# Fitting a minibinder to a MarR family regulator

The binder covers a surface of short helical stretches and loops, where a nonpolar patch lies among glutamines, arginines and an aspartate. That surface belongs to a MarR family winged helix-turn-helix transcriptional regulator from Faecousia. Every structure and binding effect here is a computer prediction, not a measurement.

Target sequence: MHEYRSPALKRLNCLLSEMDAAYHEAAQRQGQNDSTSRILYALCELGSPASLRAVCESTGLSKQTVNSALRKLEADGILYLEPSGARSKRVCLTEAGLRVADATAGRLIRLENSIFDEWPAEDVQQYLGLMERYLQAFRCRLPELGGQE

Starting binder, 74 residues: MSLVDEIIEILEKAIKDEANKEEARRALRKAEGDPELAVAVGLYLLYRLGRKEGIPLKELDKAADEVERAARER

The predicted pose of the binder on its target:
């Protein structure tokens, strides 16, 4: 019998899936879809105004998904886009957007902060450091899968 | 009268479409007992549903003030 995976990898996959489900539930509890929740979360972290590029990078969503969510939020009066140079745009929360973002994403961020506040600082640093180390190793090895460069 | 009931009344006064009122009512009932969640849901739905109906932002802003005031007075 050929061994295909370690118990550690199986547990990691389960944790990632459960984390995704938990954040999906958080968005649902606030009456939002995932894209809206992630955009407002990014704007609370980055501050408003924020470059469109920074929002895409912060959310980890495709540019198409971000643009679609931004159009809906703009129609809702939550934010608007404005030019920030020849080819750049900024995402700006309106007064309504600031209220909504603080009440939704802001509440989630405060909850997340309280979780880390209960941990020793060294545990938080180790947790983040190990996550970063795995991510960097994986990205470094991606070319070994072949295909697109 | 609960905070959720009060927020529902504020939204139903601002929003005209009966289906949108029902959506707001249903979502806000799930926030019963959690004042911060009720405000979050109420504010988001107010602007999303109100703008969908073409209600001017100035009117929605006034309703949002009422929602925040109701929560503060609790």

Each variant is built on and compared with the template, the best design so far. Mutated residues are always the binder's, and their contact partners are the target's.

## The charged rim

Problem: Binder Leu37 and Arg48, on helix 3, rest against target Gln30 and Asp76, while Glu68 on helix 4 forms a salt bridge with Arg99. Is Leu37Lys/Arg48Tyr/Glu68Lys expected to enhance or reduce affinity?

Solution: Expected to reduce it, with no reliable pose. Lysine may be repelled by Arg99, but any of the mutations could be responsible.

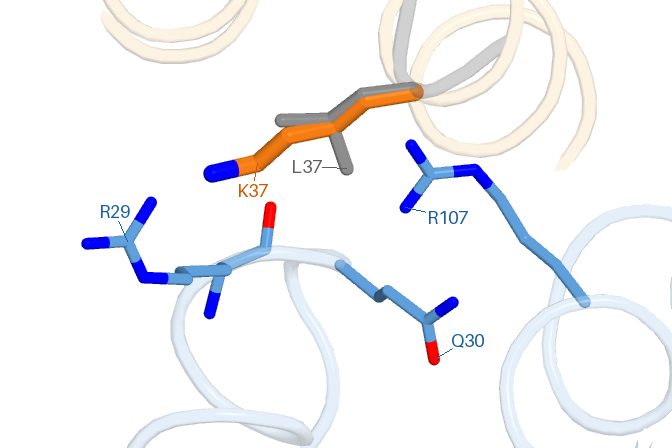
Leu37Lys overlaid on the template's pose near Arg29, Gln30 and Arg107, with the old side chain gray, the new one orange and target residues blue. Throughout, dashed lines are the polar contacts of just the one model drawn; the description keeps to bonds found in a majority of the models.

Problem: Say we engineer Glu68Met alone, replacing that partner of Arg99. Gain, loss, or no real change in predicted binding?

Solution: A large gain, and this becomes the template. Met68 only grazes Arg99, while binder Arg51 gains a hydrogen bond to the backbone of target Ala75. Perhaps the salt bridge is redundant, since binder Asp65 also pairs with Arg99.

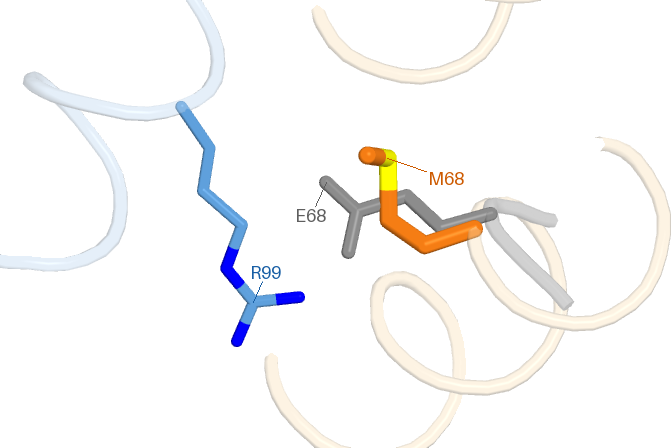
Glu68Met beside target Arg99.

## Helix 3 and the target's glutamines

Problem: Tyr44, in mid-helix 3, lies against Gly31, Gln32, Thr36 and Val100. Is the Tyr44Thr variant predicted to bind less well than the template?

Solution: Yes, less well. Thr44 touches Gly31 and hydrogen-bonds to Gln32 and the Gln30 backbone. Binder Leu37 also reaches Arg29, and binder Arg48 bonds to the Gly31 backbone. In this setting, those gains may not repay the lost ring packing.

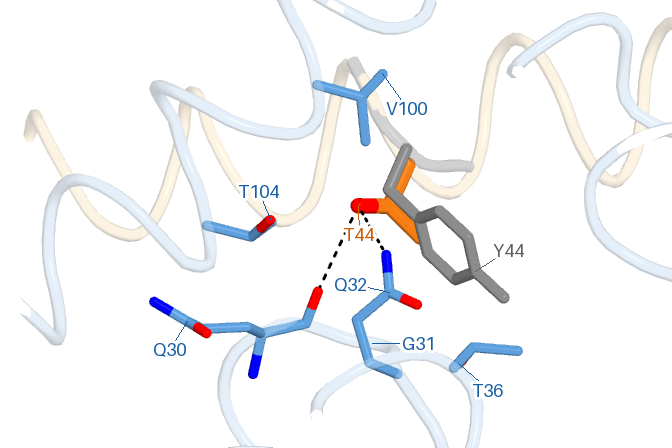
Tyr44Thr among target Gln30, Gly31, Gln32 and Val100.

Problem: Leu37 leans on Gln30. Should Leu37Ala be avoided?

Solution: Yes, predicted binding drops. Alanine loses Gln30 and merely brushes Arg107, so leucine's reach probably matters.

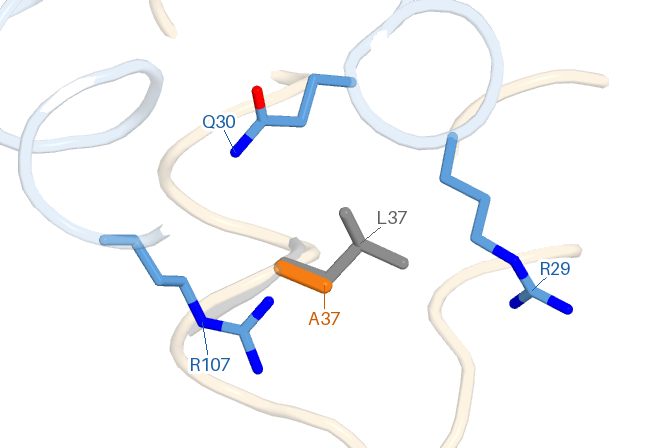
Leu37Ala near target Arg29, Gln30 and Arg107.

Problem: Ala27, on helix 2, has no lasting target contact, while Tyr44 spans Gly31, Gln32, Thr36 and Val100. Is Ala27Leu/Tyr44Thr expected to enhance or reduce affinity?

Solution: Expected to do neither, so the template stays. Thr44 makes the same hydrogen bonds as before. Leu27 appears to offset its cost, though no target contact explains how.

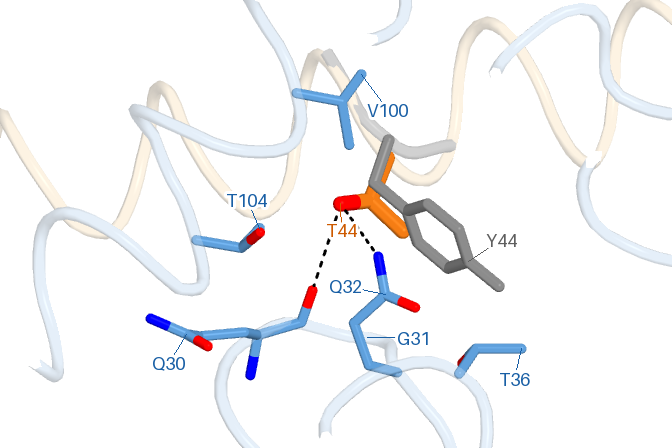
Tyr44Thr with target Gln30, Gly31, Gln32 and Thr36.

Problem: On helix 3, Glu36 pairs with Arg107, Leu37 meets Gln30 and Leu43 lies against Arg99. With Glu36Trp/Leu37Asp/Leu43Tyr, does the model give a gain, a loss, or no real change?

Solution: A large loss, with no dependable pose. Removing a salt bridge, charging a packing position and adding bulk could each contribute.

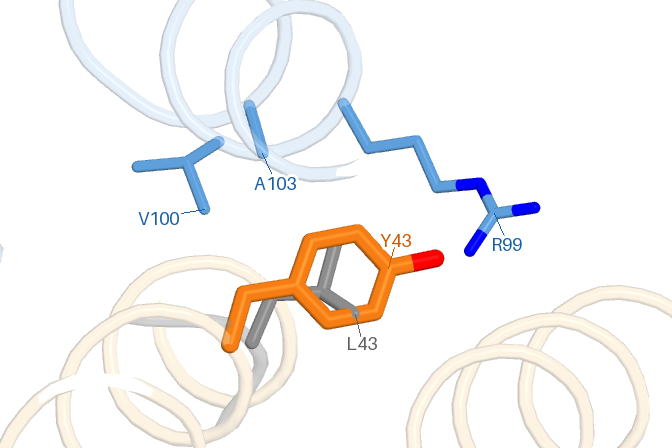
Leu43Tyr near target Arg99, Val100 and Ala103.

## Around the target's loops

Problem: Leu57, on helix 4, sits on the loop residue Gly77. Is the Leu57Asn variant predicted to bind less well than the template?

Solution: Yes, far less well, and its placement is uncertain. Glycine leaves a flat stretch of backbone exposed, which short, polar asparagine probably covers poorly.

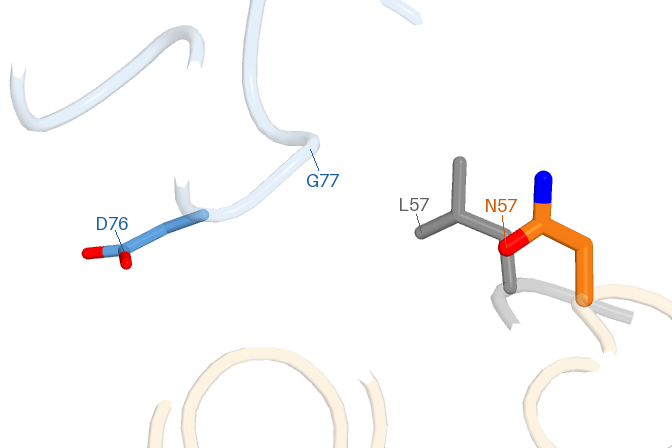
Leu57Asn beside target Asp76 and Gly77.

Problem: Leu37 contacts Gln30, and Tyr44 covers Gly31, Gln32, Thr36 and Val100. Should Leu37Phe/Tyr44Phe be avoided?

Solution: Yes, predicted binding falls sharply and no convincing pose emerges. A ring may not fit at 37, or position 44 may need the hydroxyl that tyrosine and threonine share.

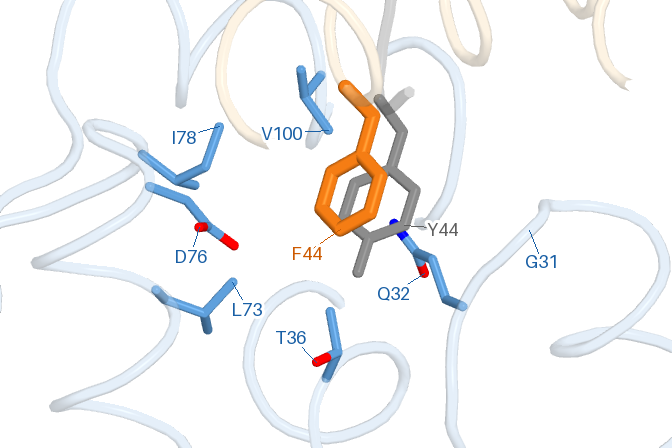
Tyr44Phe among target Gly31, Gln32, Thr36 and Val100.

Problem: Lys21, on helix 2, makes no consistent target contact, and Leu57 covers Gly77. Is Lys21Arg/Leu57Met expected to enhance or reduce affinity?

Solution: Expected to enhance it, and both mutations join the template. Arg21 stays off the interface, while Met57 keeps the Gly77 contact. Flexible, nonpolar methionine may fit the loop well, but neither mutation is tested alone.

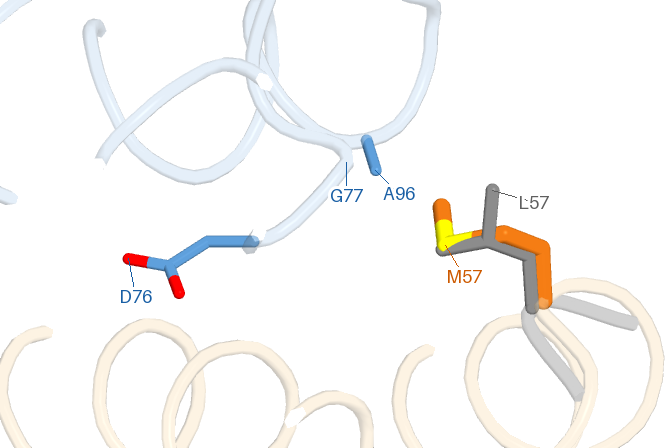
Leu57Met near target Asp76, Gly77 and Ala96.

Problem: On helix 3, Tyr47 nestles against Ile78, Ala96 and Val100, and Arg51 against Asp76. Say we engineer Tyr47Phe/Arg51Leu. Gain, loss, or no real change in predicted binding?

Solution: A large loss, without a trustworthy pose. The pair removes a hydroxyl and a positive charge beside an aspartate, and either might matter.

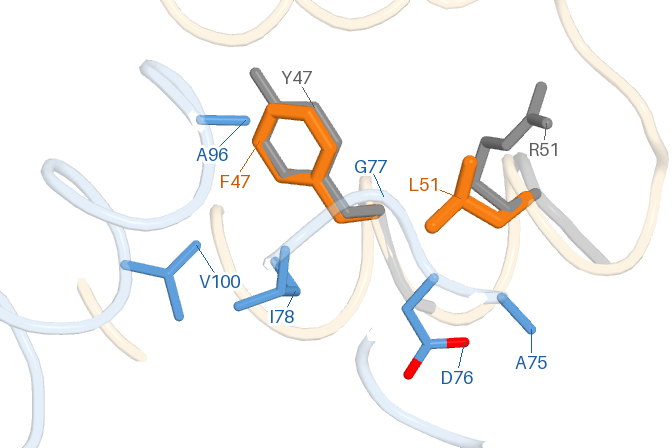
Tyr47Phe/Arg51Leu overlaid on the template's pose, with target Asp76, Ile78, Ala96 and Val100.

## Along the target's arginine-bearing helix

Problem: Val41, on helix 3, touches Gln30, and Leu43 touches Arg99. Is Val41Tyr/Leu43Asp predicted to bind less well than the template?

Solution: Yes, much less well, with no settled pose. Tyrosine may crowd Gln30, and aspartate, despite its complementary charge, may not replace leucine's packing against arginine.

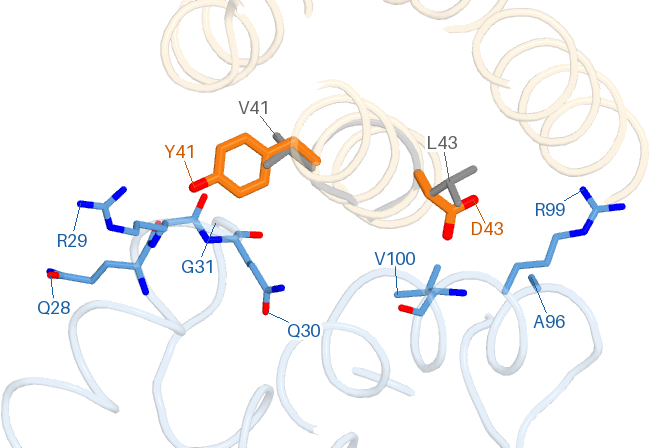
Val41Tyr/Leu43Asp overlaid on the template's pose, near target Gln30 and Arg99.

Problem: The binder's loop residue Asp34 pairs with Arg107, Leu43 lies on Arg99, and Asp61 on helix 4 skims Ala96 and Arg99. Should Asp34Val/Leu43Lys/Asp61Tyr be avoided?

Solution: Yes, computed binding drops steeply and the pose is unresolved. Together the mutations make the binder more positive opposite two arginines, a plausible source of repulsion.

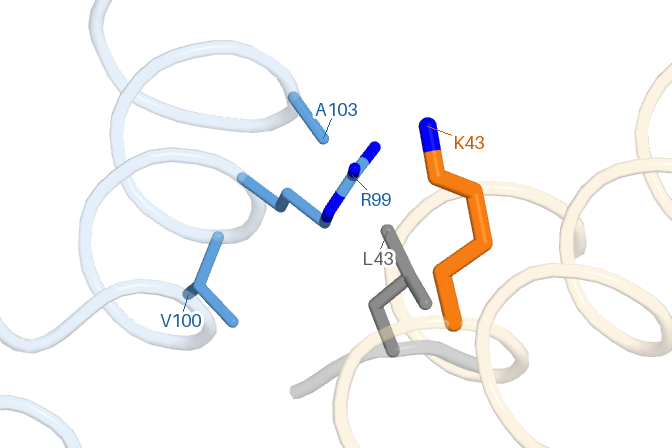
Leu43Lys near target Arg99, Val100 and Ala103.

Problem: Asp65, on helix 4, forms a salt bridge with Arg99. Is Asp65Asn expected to enhance or reduce affinity?

Solution: Expected to reduce it. Asn65 keeps a hydrogen bond to Arg99, but binder Leu43 loses its contact there. The negative charge probably helps hold the arginine in place.

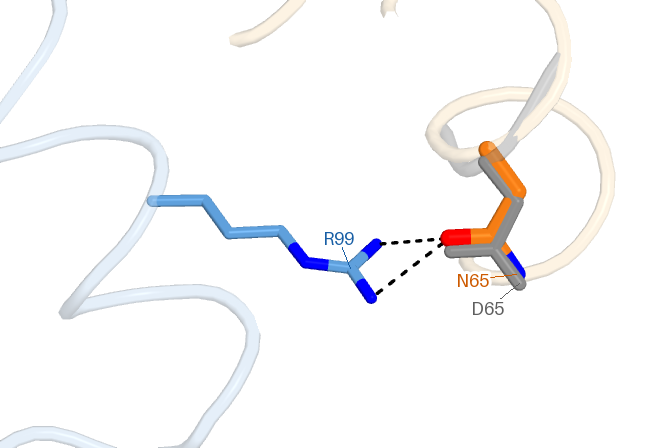
Asp65Asn beside target Arg99.

Problem: Leu37 and Val41 both meet Gln30, and Ala40, between them on helix 3, fits against Ala103 and Thr104. With Leu37Glu/Ala40Ile/Val41Ser, is the prediction a gain, a loss, or no real change?

Solution: A large loss, with no credible pose. Isoleucine may be too big for alanine's space, while the other mutations strip nonpolar surface from beside Gln30.

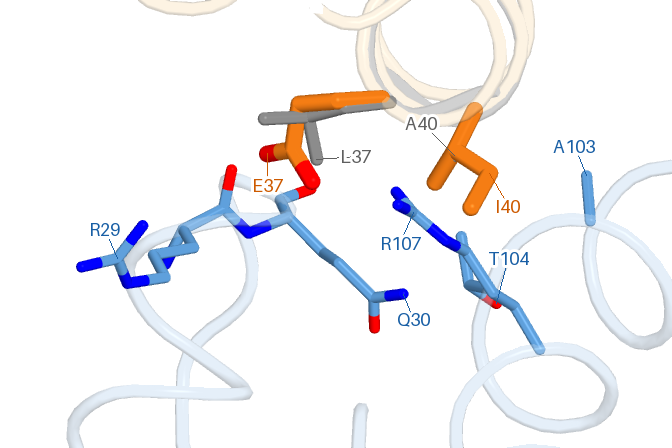
Ala40Ile/Leu37Glu overlaid on the template's pose, with target Gln30, Ala103 and Thr104.

## The C-terminal half of helix 3

Problem: Lys30 on binder helix 2 and Lys52 on helix 3 have no stable target contacts, while Tyr44 touches Gly31, Gln32, Thr36 and Val100. Is Lys30Glu/Tyr44Thr/Lys52Gly predicted to bind less well than the template?

Solution: No, it is predicted to bind better, and all three mutations are carried forward. Thr44 again bonds to Gln32 and the Gln30 backbone, binder Arg48 bonds to the Gly31 backbone, and binder Leu37 reaches Arg29. Glu30 and Gly52 stay off the interface. The same contacts accompany a loss when Tyr44Thr is made alone on an earlier template, so they cannot explain the gain. Lower positive charge or a subtle change in the fold might.

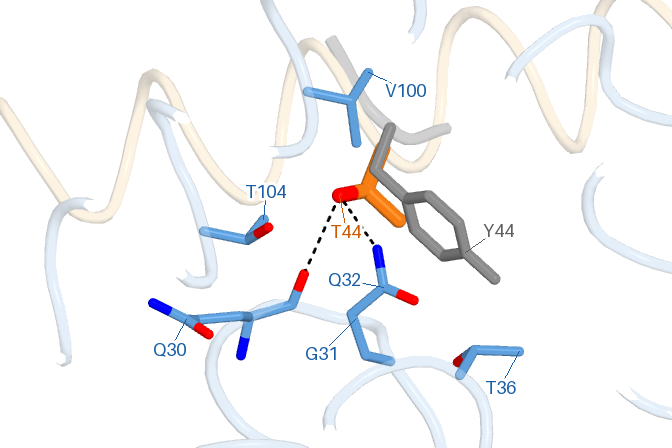
Tyr44Thr with target Gln30, Gly31, Gln32 and Thr104.

Problem: Arg51 rests on Asp76. Should Arg51Tyr be avoided?

Solution: Yes, predicted binding collapses, leaving no clear pose. A neutral ring probably cannot replace a long, positive side chain beside this aspartate.

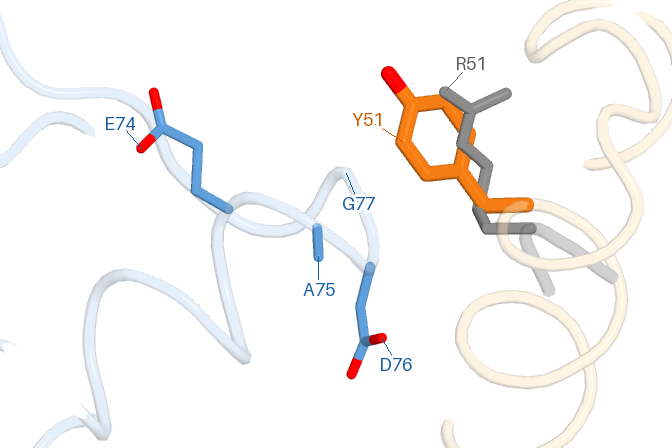
Arg51Tyr near target Ala75, Asp76 and Gly77.

Problem: Tyr47 covers Ile78, Ala96 and Val100. Is Tyr47Arg expected to enhance or reduce affinity?

Solution: Expected to reduce it greatly, and the binder cannot be placed with confidence. Arginine likely brings an uncompensated charge into this nonpolar patch.

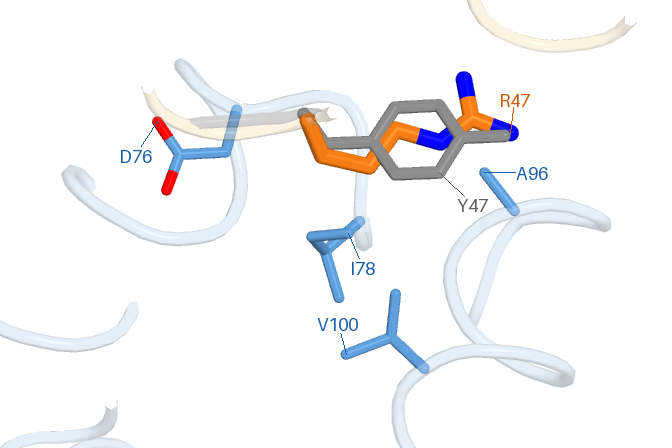
Tyr47Arg overlaid on the template's pose, with target Ile78, Ala96 and Val100.

Problem: Asp34 pairs with Arg107, and Arg51 contacts Asp76. Say we engineer Asp34Glu/Arg51Glu. Gain, loss, or no real change in predicted binding?

Solution: A large loss, with no reliable pose. Repulsion between Glu51 and Asp76 would fit the other results at 51, although the longer acid at 34 could also contribute.

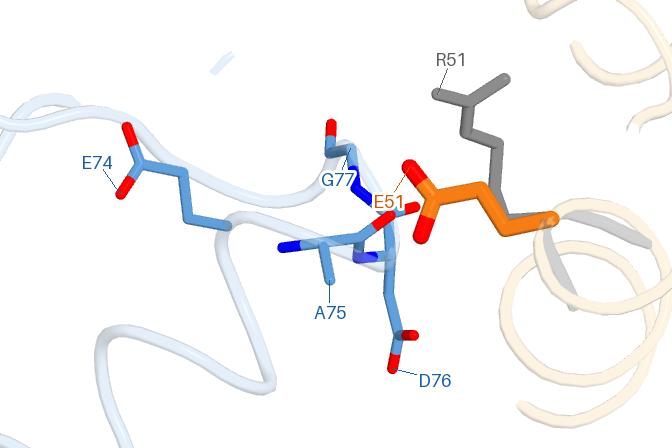
Asp34Glu/Arg51Glu at position 51, overlaid on the template's pose near target Glu74, Ala75 and Asp76.

## What this surface wants

The best design carries Lys21Arg/Lys30Glu/Tyr44Thr/Lys52Gly/Leu57Met/Glu68Met. It is predicted to bind far better than the starting binder, with a confidently modelled interface.

Final binder: MSLVDEIIEILEKAIKDEANREEARRALREAEGDPELAVAVGLTLLYRLGRGEGIPMKELDKAADEVMRAARER

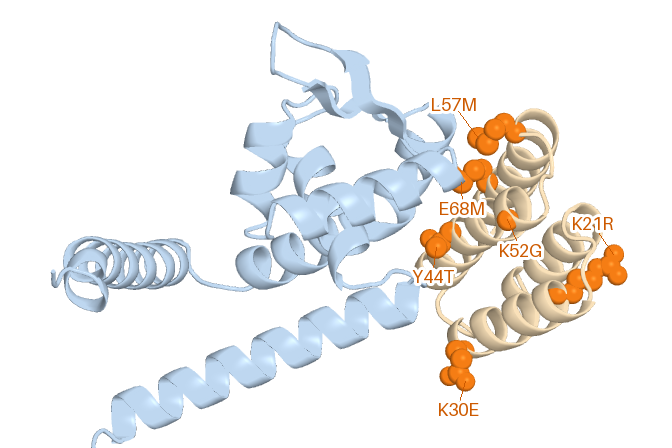
The final complex, with the target pale blue, the binder pale orange and side chains that differ from the start as orange spheres.

The predictions favor an interface carried by binder helix 3, with support from helix 4. They favor Tyr47 on the target's Ile78, Ala96 and Val100, Arg51 beside Asp76, Leu37 against Gln30, and leucine or methionine at 57 over Gly77. Target Arg99 prefers an acid at binder position 65, but methionine over glutamate at 68. At 44, threonine can replace tyrosine and bond to the target's glutamines, though its value depends on the rest of the binder.

Other positions are tested only in combinations, so the case for keeping them is weaker. These are binder Asp34 and Glu36 at Arg107, small Ala40 at Ala103 and Thr104, nonpolar Val41 at Gln30 and Leu43 at Arg99, and Arg48 by Gly31 and Asp76.

The predictions argue against alanine at 37, arginine at 47, a short polar side chain at 57, and removing the charge at 51 or 65.